# Fitting a nanobody to a helix-and-strand surface

A surface that mixes greasy side chains with polar groups poses a chemical problem: a binder must cover the former without stripping the latter of hydrogen-bond partners. The target here, a DUF2493 domain-containing protein from Coprobacillaceae, offered such a surface across a helix and its neighboring strands.

Target sequence: MAKVVIAGPRNFTNKEFIFSKLLELEILYHDGKDWTEIVEGGAKGVDTIAKQYAEEFSYPLKEFPADWDKYGKSAGPLRNQQMAEYSDVLIAFYNGSRGTSNIIKQAMQHGLTIHIIPIQ

Starting nanobody: QVQLVESGGALVQPGGSLRLSCAASGFTLYGAEVRWYRQAPGKEREWVAGMQVQYDIISYEDSVKGRFTISRDDARNTVYLQMNSLKPEDTAVYYCNVYLRRRYWGQGTQVTVSS

The predicted pose of the binder on its target:
């Protein structure tokens, strides 16, 4: 059973690409472990499309929104830490952005399996 | 057959340096995630450092930051952990963990920092 974090930049909105990669990973890298829950951070872009994926394919969804009002600049990293502590797998759509690099580093620390999908 | 070989563990004095190696055979480390863990007697295994080899995404546990450096040699299919300014609390068995489609562990290498 695997709880899967889907992360990436706020400005990447190519739904067809994201869905095709998620379907590919679900089939090819299932590794005998069913995906049981989609996890995302509540941001625009990849996070929003991850929510759409969960809805269309009937996965439970766990959203970890950042509390910018309470934590300011630390809200993103704190939210990412929560997701890494909760989850088993990270799928990161990666163009080098600082936010996506942060969740990858958190996933390394917390022992998640990491799949990186390069994007522009 | 896939194989991970860790080496470089030794007895050193405080303030000394060691370089640990994690060499892979049977697959390339390019694209893999390499993590170093350590386990001291009577303690739980703890993460020390990690590298995603393709993108050179590197992170360190706070207590080793600035003293330890993770690096790679693609020609030798090897990842290194350079450990400087060693302290007695760095004494542990150090393990290499590699993920590329499957997860592999090395056997561990003993590092002892003692006067």
């Amino acid at each position: 059973m695997a709880k899967v974090v889907i992360a990436g930049p706020r400005n990447f909105t190519n739904k067809e690409f994201i869905f095709s990669k998620l379907l590919e990973l679900e089939i090819l890298y299932h590794d005998g472990k069913d995906w049981t829950e989609i996890v995302e951070g509540g941001a625009k872009g990849v996070d929003t499309i991850a929510k759409q994926y969960a809805e269309e394919f009937s996965y439970p969804l766990k959203e970890f929104p950042a509390d910018w009002d309470k934590y300011g600049k630390s809200a993103g990293p704190l939210r990412n830490q929560q997701m890494a502590e909760y989850s088993d797998v990270l799928i990161a759509f990666y163009n080098g952005s600082r936010g996506t690099s942060n969740i990858i580093k958190q996933a390394m620390q917390h022992g998640l399996t990491i799949h990186i999908i390069p994007i522009q | 057959q896939v194989q991970l070989v860790e080496s470089g563990g030794a007895l050193v004095q405080p303030g000394g340096s060691l370089r640990l190696s994690c060499a892979a055979s049977g697959f390339t480390l390019y694209g893999a995630e390499v993590r170093w863990y350590r386990q001291a007697p009577g303690k739980e295994r703890e993460w020390v450092a990690g590298m995603q080899v393709q993108y050179d995404i590197i992170s360190y546990e706070d207590s080793v930051k600035g003293r330890f450096t993770i690096s790679r040699d693609d020609a030798r299919n090897t990842v290194y952990l350079q450990m400087n300014s060693l302290k007695p609390e760095d004494t542990a068995v150090y393990y290499c963990n590699v993920y590329l489609r499957r997860r592999y562990w090395g056997q561990g290498t003993q590092v002892t920092v003692s006067s």

Numbering is sequential along each chain and follows no antibody scheme. All structures were computed, and every change in binding is a prediction rather than a measurement. Each round made substitutions in the nanobody and compared the variant with the best design so far, called the parent sequence.

## The face spanning the target's helix and strands

Round 1 changed Gly50 to Lys and Ile58 to Leu, both in CDR2. Gly50 had grazed target Met108, and Ile58 had grazed target Lys105. The variant's predicted engagement with the target faded sharply. No reliable binding arrangement emerged. Lysine may have lacked room where glycine sat, though the pairing left the cause open.

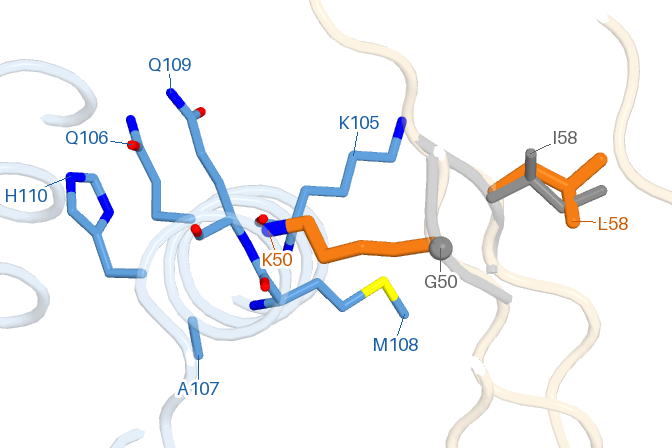
Gly50 to Lys and Ile58 to Leu, overlaid on the parent's pose near target Lys105 and Met108, with old side chains gray, new ones orange and target residues blue. In every panel, a dashed line is a polar contact in that particular model; the text follows the consensus of the predictions, so the two can differ.

Round 2 changed Glu33 to Asp in CDR1, where the glutamate had rested against target Ile114. The substitution was predicted to be strongly favorable for binding. Asp33 only brushed Ile114, and binder Arg35 lost its contact with target Gly111. Shortening the side chain plausibly drew a charge back from a greasy surface, where shedding water is costly. This variant became the parent sequence.

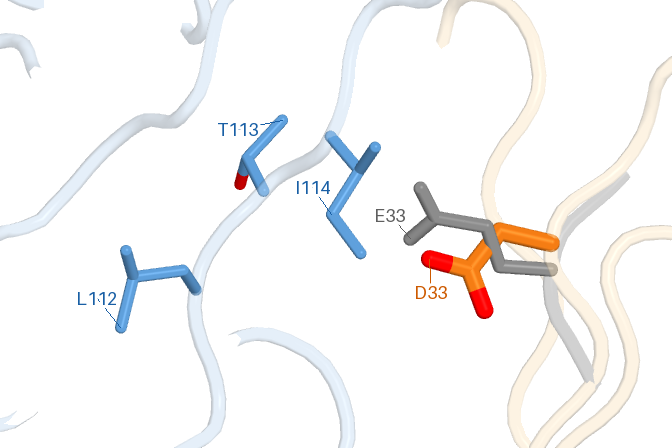
Glu33 to Asp beside target Leu112, Thr113 and Ile114.

Round 3 changed Ile57 to Arg and Tyr99 to Leu. Ile57, in CDR2, had nestled among target Tyr94, Ile104, Lys105 and Met108, while Tyr99, in CDR3, had lain against target Thr113 and His115. Think of the pair as a large predicted downgrade to binding. The complex could not be modelled with confidence. A positive charge among nonpolar groups and beside a lysine could have been responsible, as could the missing aromatic ring.

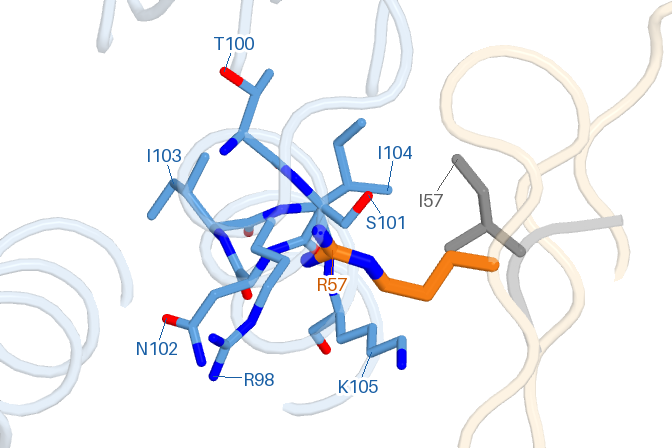
Ile57 to Arg, overlaid on the parent's pose near target Ser101, Ile104 and Lys105.

Round 4 changed Ser59 to Tyr and Arg103 to Ser. Ser59, in CDR2, had touched target Lys105, and Arg103, in CDR3, had hydrogen-bonded to target Thr113. Modelled engagement fell steeply, leaving no dependable pose. Crowding at the helix, loss of the hydrogen bond, or both may have contributed.

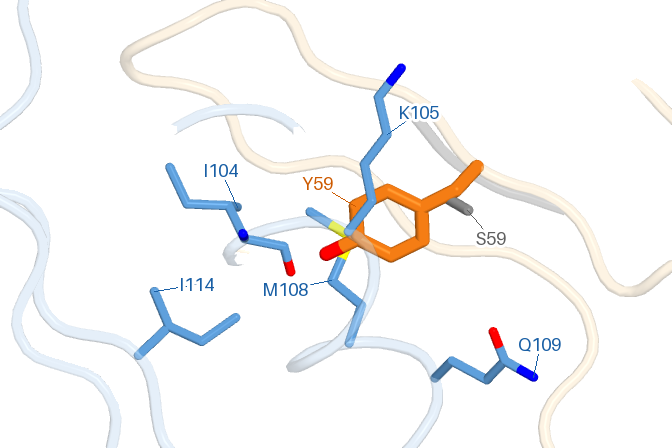
Ser59 to Tyr, overlaid on the parent's pose near target Lys105, Met108 and Gln109.

Round 5 changed only Gly50 to Tyr, at the light contact with target Met108. This was computed to be highly unfavorable for binding, and the nanobody found no convincing placement. Glycine's lack of a side chain probably left space that the methionine needed.

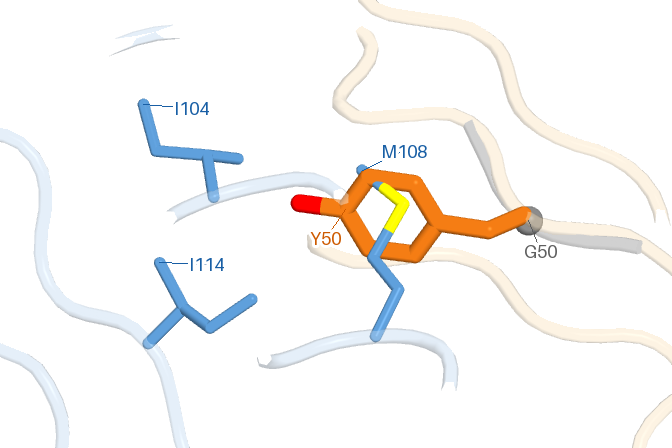
Gly50 to Tyr, overlaid on the parent's pose near target Ile104, Met108 and Ile114.

## The CDR loops and their outer edges

Round 6 changed Thr28 to Ser in CDR1 and Gln54 to Glu in CDR2. Neither old residue had made steady contact with the target. Think of these substitutions as a clear predicted upgrade to binding. The new residues made no steady contact either, so the contacts did not explain the gain, and neither could be credited alone. Both entered the parent sequence.

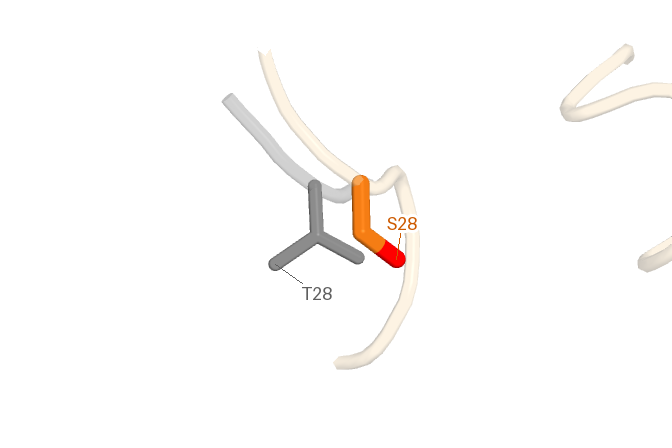
Thr28 to Ser, with no target residue close enough to be drawn.

Round 7 changed Asp33 to Val and Gln52 to Phe. Asp33 had skimmed target Met108 and Ile114, while Gln52, in CDR2, had pressed against target Ile104, Met108 and Ile116. The variant's expected engagement dropped drastically, with no trustworthy pose. Although both replacements were hydrophobic, a rigid ring or a branched valine may have been the wrong shape for this patch.

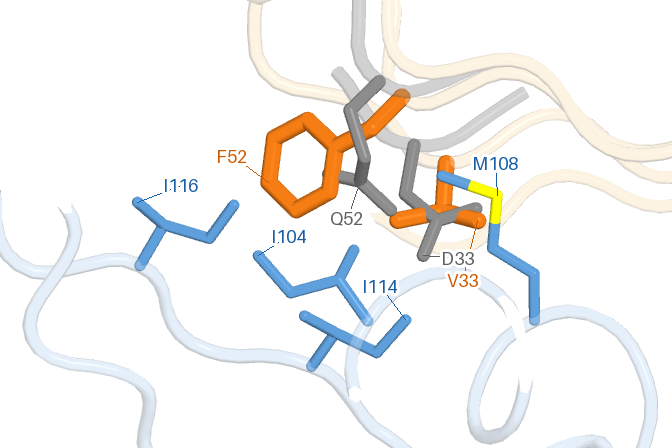
Gln52 to Phe and Asp33 to Val near target Ile104, Met108, Ile114 and Ile116.

Round 8 changed Tyr99 to Arg, replacing the ring that lay on target Thr113 and His115. The prediction was strongly unfavorable for binding, and no well-defined complex resulted. A flexible, charged chain presumably could not reproduce the ring's flat packing against the strand.

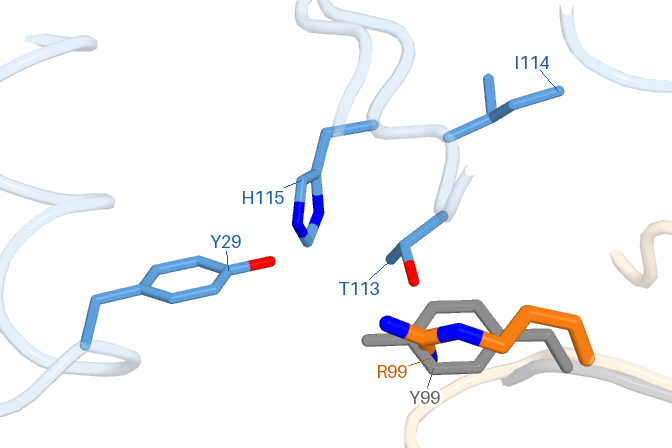
Tyr99 to Arg near target Tyr29, Thr113 and His115.

Round 9 changed Gln52 to Ile and Leu100 to Val. Gln52 had contacted target Ile104, Met108 and Ile116, whereas Leu100, in CDR3, had no lasting partner on the target. Think of the pair as roughly neutral for predicted binding. Ile52 kept the same neighbors, Val100 stayed out of contact, and binder Arg101 gained a contact with target Tyr29. Position 52 apparently did not depend on its amide. The parent sequence was retained.

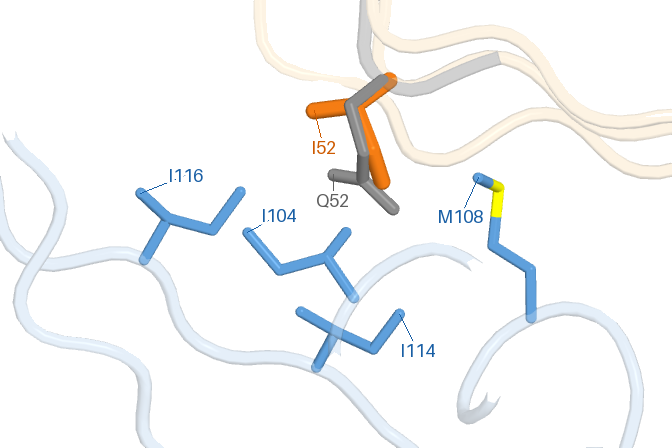
Gln52 to Ile among target Ile104, Met108 and Ile116.

## The target helix and the turn beyond it

Round 10 changed Arg35 to Gly in CDR1. The arginine had leaned on target Met108 and hydrogen-bonded to the backbone of target Leu112. Predicted engagement weakened greatly, and the pose became uncertain. Arginine can pack with its hydrocarbon stem while donating hydrogen bonds from its tip, and losing both roles likely removed an anchor.

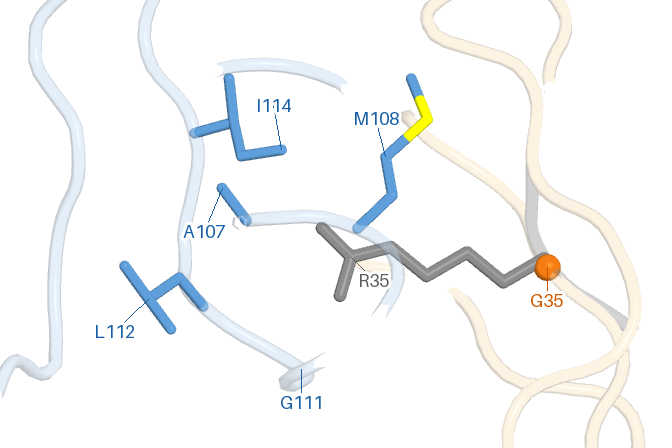
Arg35 to Gly near target Met108, Gly111 and Leu112.

Round 11 changed Gly50 to Asp and Tyr99 to Pro, at the contacts with target Met108 and with target Thr113 and His115, respectively. The combination was predicted to be very unfavorable for binding, yielding no credible pose. Aspartate may have crowded a charge against the methionine, while proline removed the aromatic ring and could have distorted CDR3. Their effects were not separable.

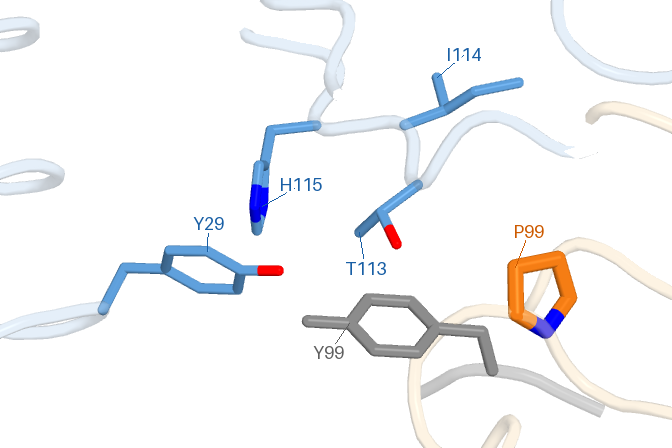
Tyr99 to Pro, overlaid on the parent's pose near target Thr113 and His115.

Round 12 changed Ile57 to Asn and Ile58 to Val. Ile57 had sat against target Tyr94, Ile104 and Lys105, with Ile58 just reaching Lys105. Think of this as a major downgrade to modelled binding. Asn57 touched and hydrogen-bonded to Tyr94 but left the helix, and Val58 made no steady contact. Binder Tyr55 shifted from target Tyr94 to Pro118, and binder Asp62 formed a salt bridge with target Lys105. The new polar contacts apparently could not repay the lost nonpolar packing, though neither substitution was tested alone.

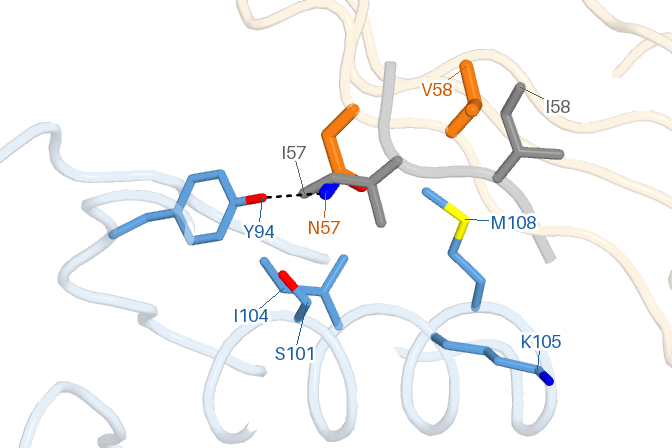
Ile57 to Asn and Ile58 to Val near target Tyr94, Ile104 and Lys105.

## Where CDR2 and CDR3 meet the target

Round 13 changed Gln52 to Ile and Arg101 to Gly. Gln52 had lain on target Ile104, Met108 and Ile116, while Arg101, in CDR3, had no steady target contact in the parent sequence. Predicted engagement remained about steady. Ile52 kept Met108 and Ile116 but not Ile104, and Gly101 made no steady contact. The arginine seemed dispensable in this combination, but the parent sequence stayed unchanged.

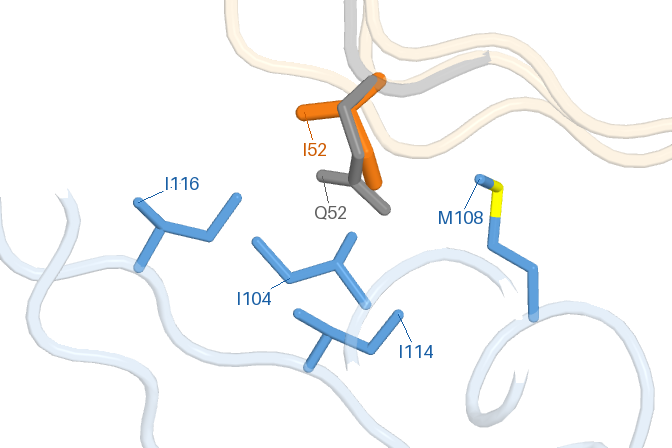
Gln52 to Ile beside target Met108, Ile114 and Ile116.

Round 14 changed Tyr99 to Asn, again at the contact with target Thr113 and His115. This was computed to be unfavorable for binding. Asn99 touched Thr113 and hydrogen-bonded to it and to the backbone of target Gly111, but no longer reached His115. Binder Arg103 traded its bond to Thr113 for one to that same backbone, while binder Asp33 and Arg35 settled against target Met108 and Gly111, respectively. The added hydrogen bonds probably did not compensate for the ring's coverage of the strand.

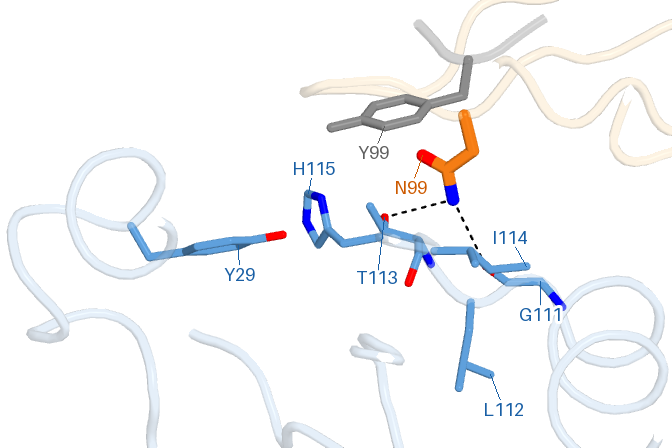
Tyr99 to Asn near target Gly111, Thr113 and His115.

Round 15 changed Ser59 to Pro, where serine had touched target Lys105. Think of it as a severe downgrade to expected binding. Pro59 contacted both Lys105 and target Met108, and binder Tyr55 gained target Pro118, but binder Ile57 lost Lys105. Proline restricts the backbone and lacks an amide hydrogen, so it may have disturbed the way CDR2 sat on the helix.

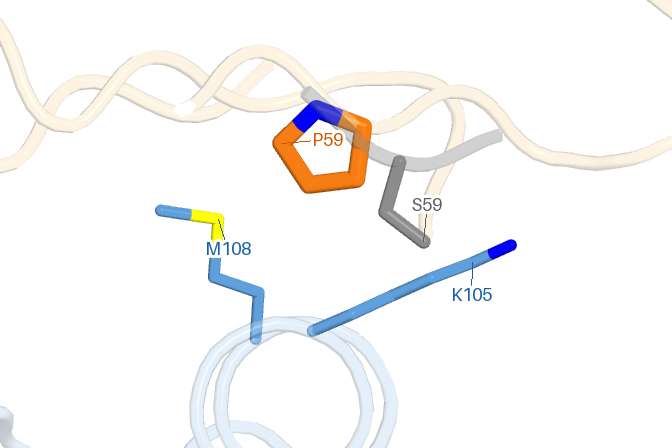
Ser59 to Pro beside target Lys105 and Met108.

Round 16 changed Ile58 to Leu and Tyr99 to Trp. Ile58 had brushed target Lys105, and Tyr99 had covered target Thr113 and His115. The variant's predicted engagement faded. Leu58 kept the light contact, while Trp99 retained Thr113 but lost His115. The larger ring may have fitted the strand less well, although a contribution from Leu58 could not be excluded.

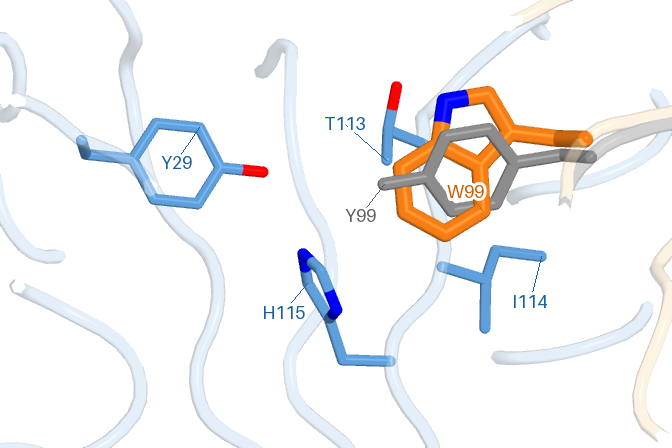
Tyr99 to Trp near target Tyr29, Thr113 and His115.

## What the target asks of a binder

The best design came from round 6, combining Glu33 to Asp with Thr28 to Ser and Gln54 to Glu. It was predicted to bind far better than the starting nanobody, and its interface was modelled with confidence.

Final nanobody: QVQLVESGGALVQPGGSLRLSCAASGFSLYGADVRWYRQAPGKEREWVAGMQVEYDIISYEDSVKGRFTISRDDARNTVYLQMNSLKPEDTAVYYCNVYLRRRYWGQGTQVTVSS

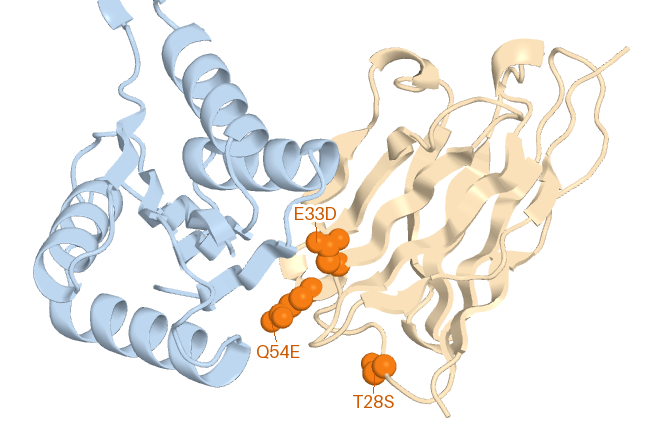
The final complex, with the target pale blue, the binder pale orange and side chains that differ from the start shown as orange spheres.

The predictions favored an interface built around target Met108. Binder Arg35 packed there while bonding to the Leu112 backbone, and binder Gly50 appeared to leave it room. Nonpolar Ile57 bridged target Tyr94 and the helix, with small Ser59 alongside. Along the target strand, the predictions favored Tyr99 over every replacement tried, and the shorter Asp over Glu at binder position 33. Binder position 52 accepted Gln or Ile. Binder Trp47 on target Met108 and Gln109, Tyr55 on target Tyr94 and Ile116, and Arg103 on target Thr113 completed the interface, though none was tested alone.

The predictions argued against a side chain at binder position 50, proline at 59 and removal of Arg35, and, less directly, against polar residues at 57. On this surface, new hydrogen bonds did not appear to make up for well-fitted packing.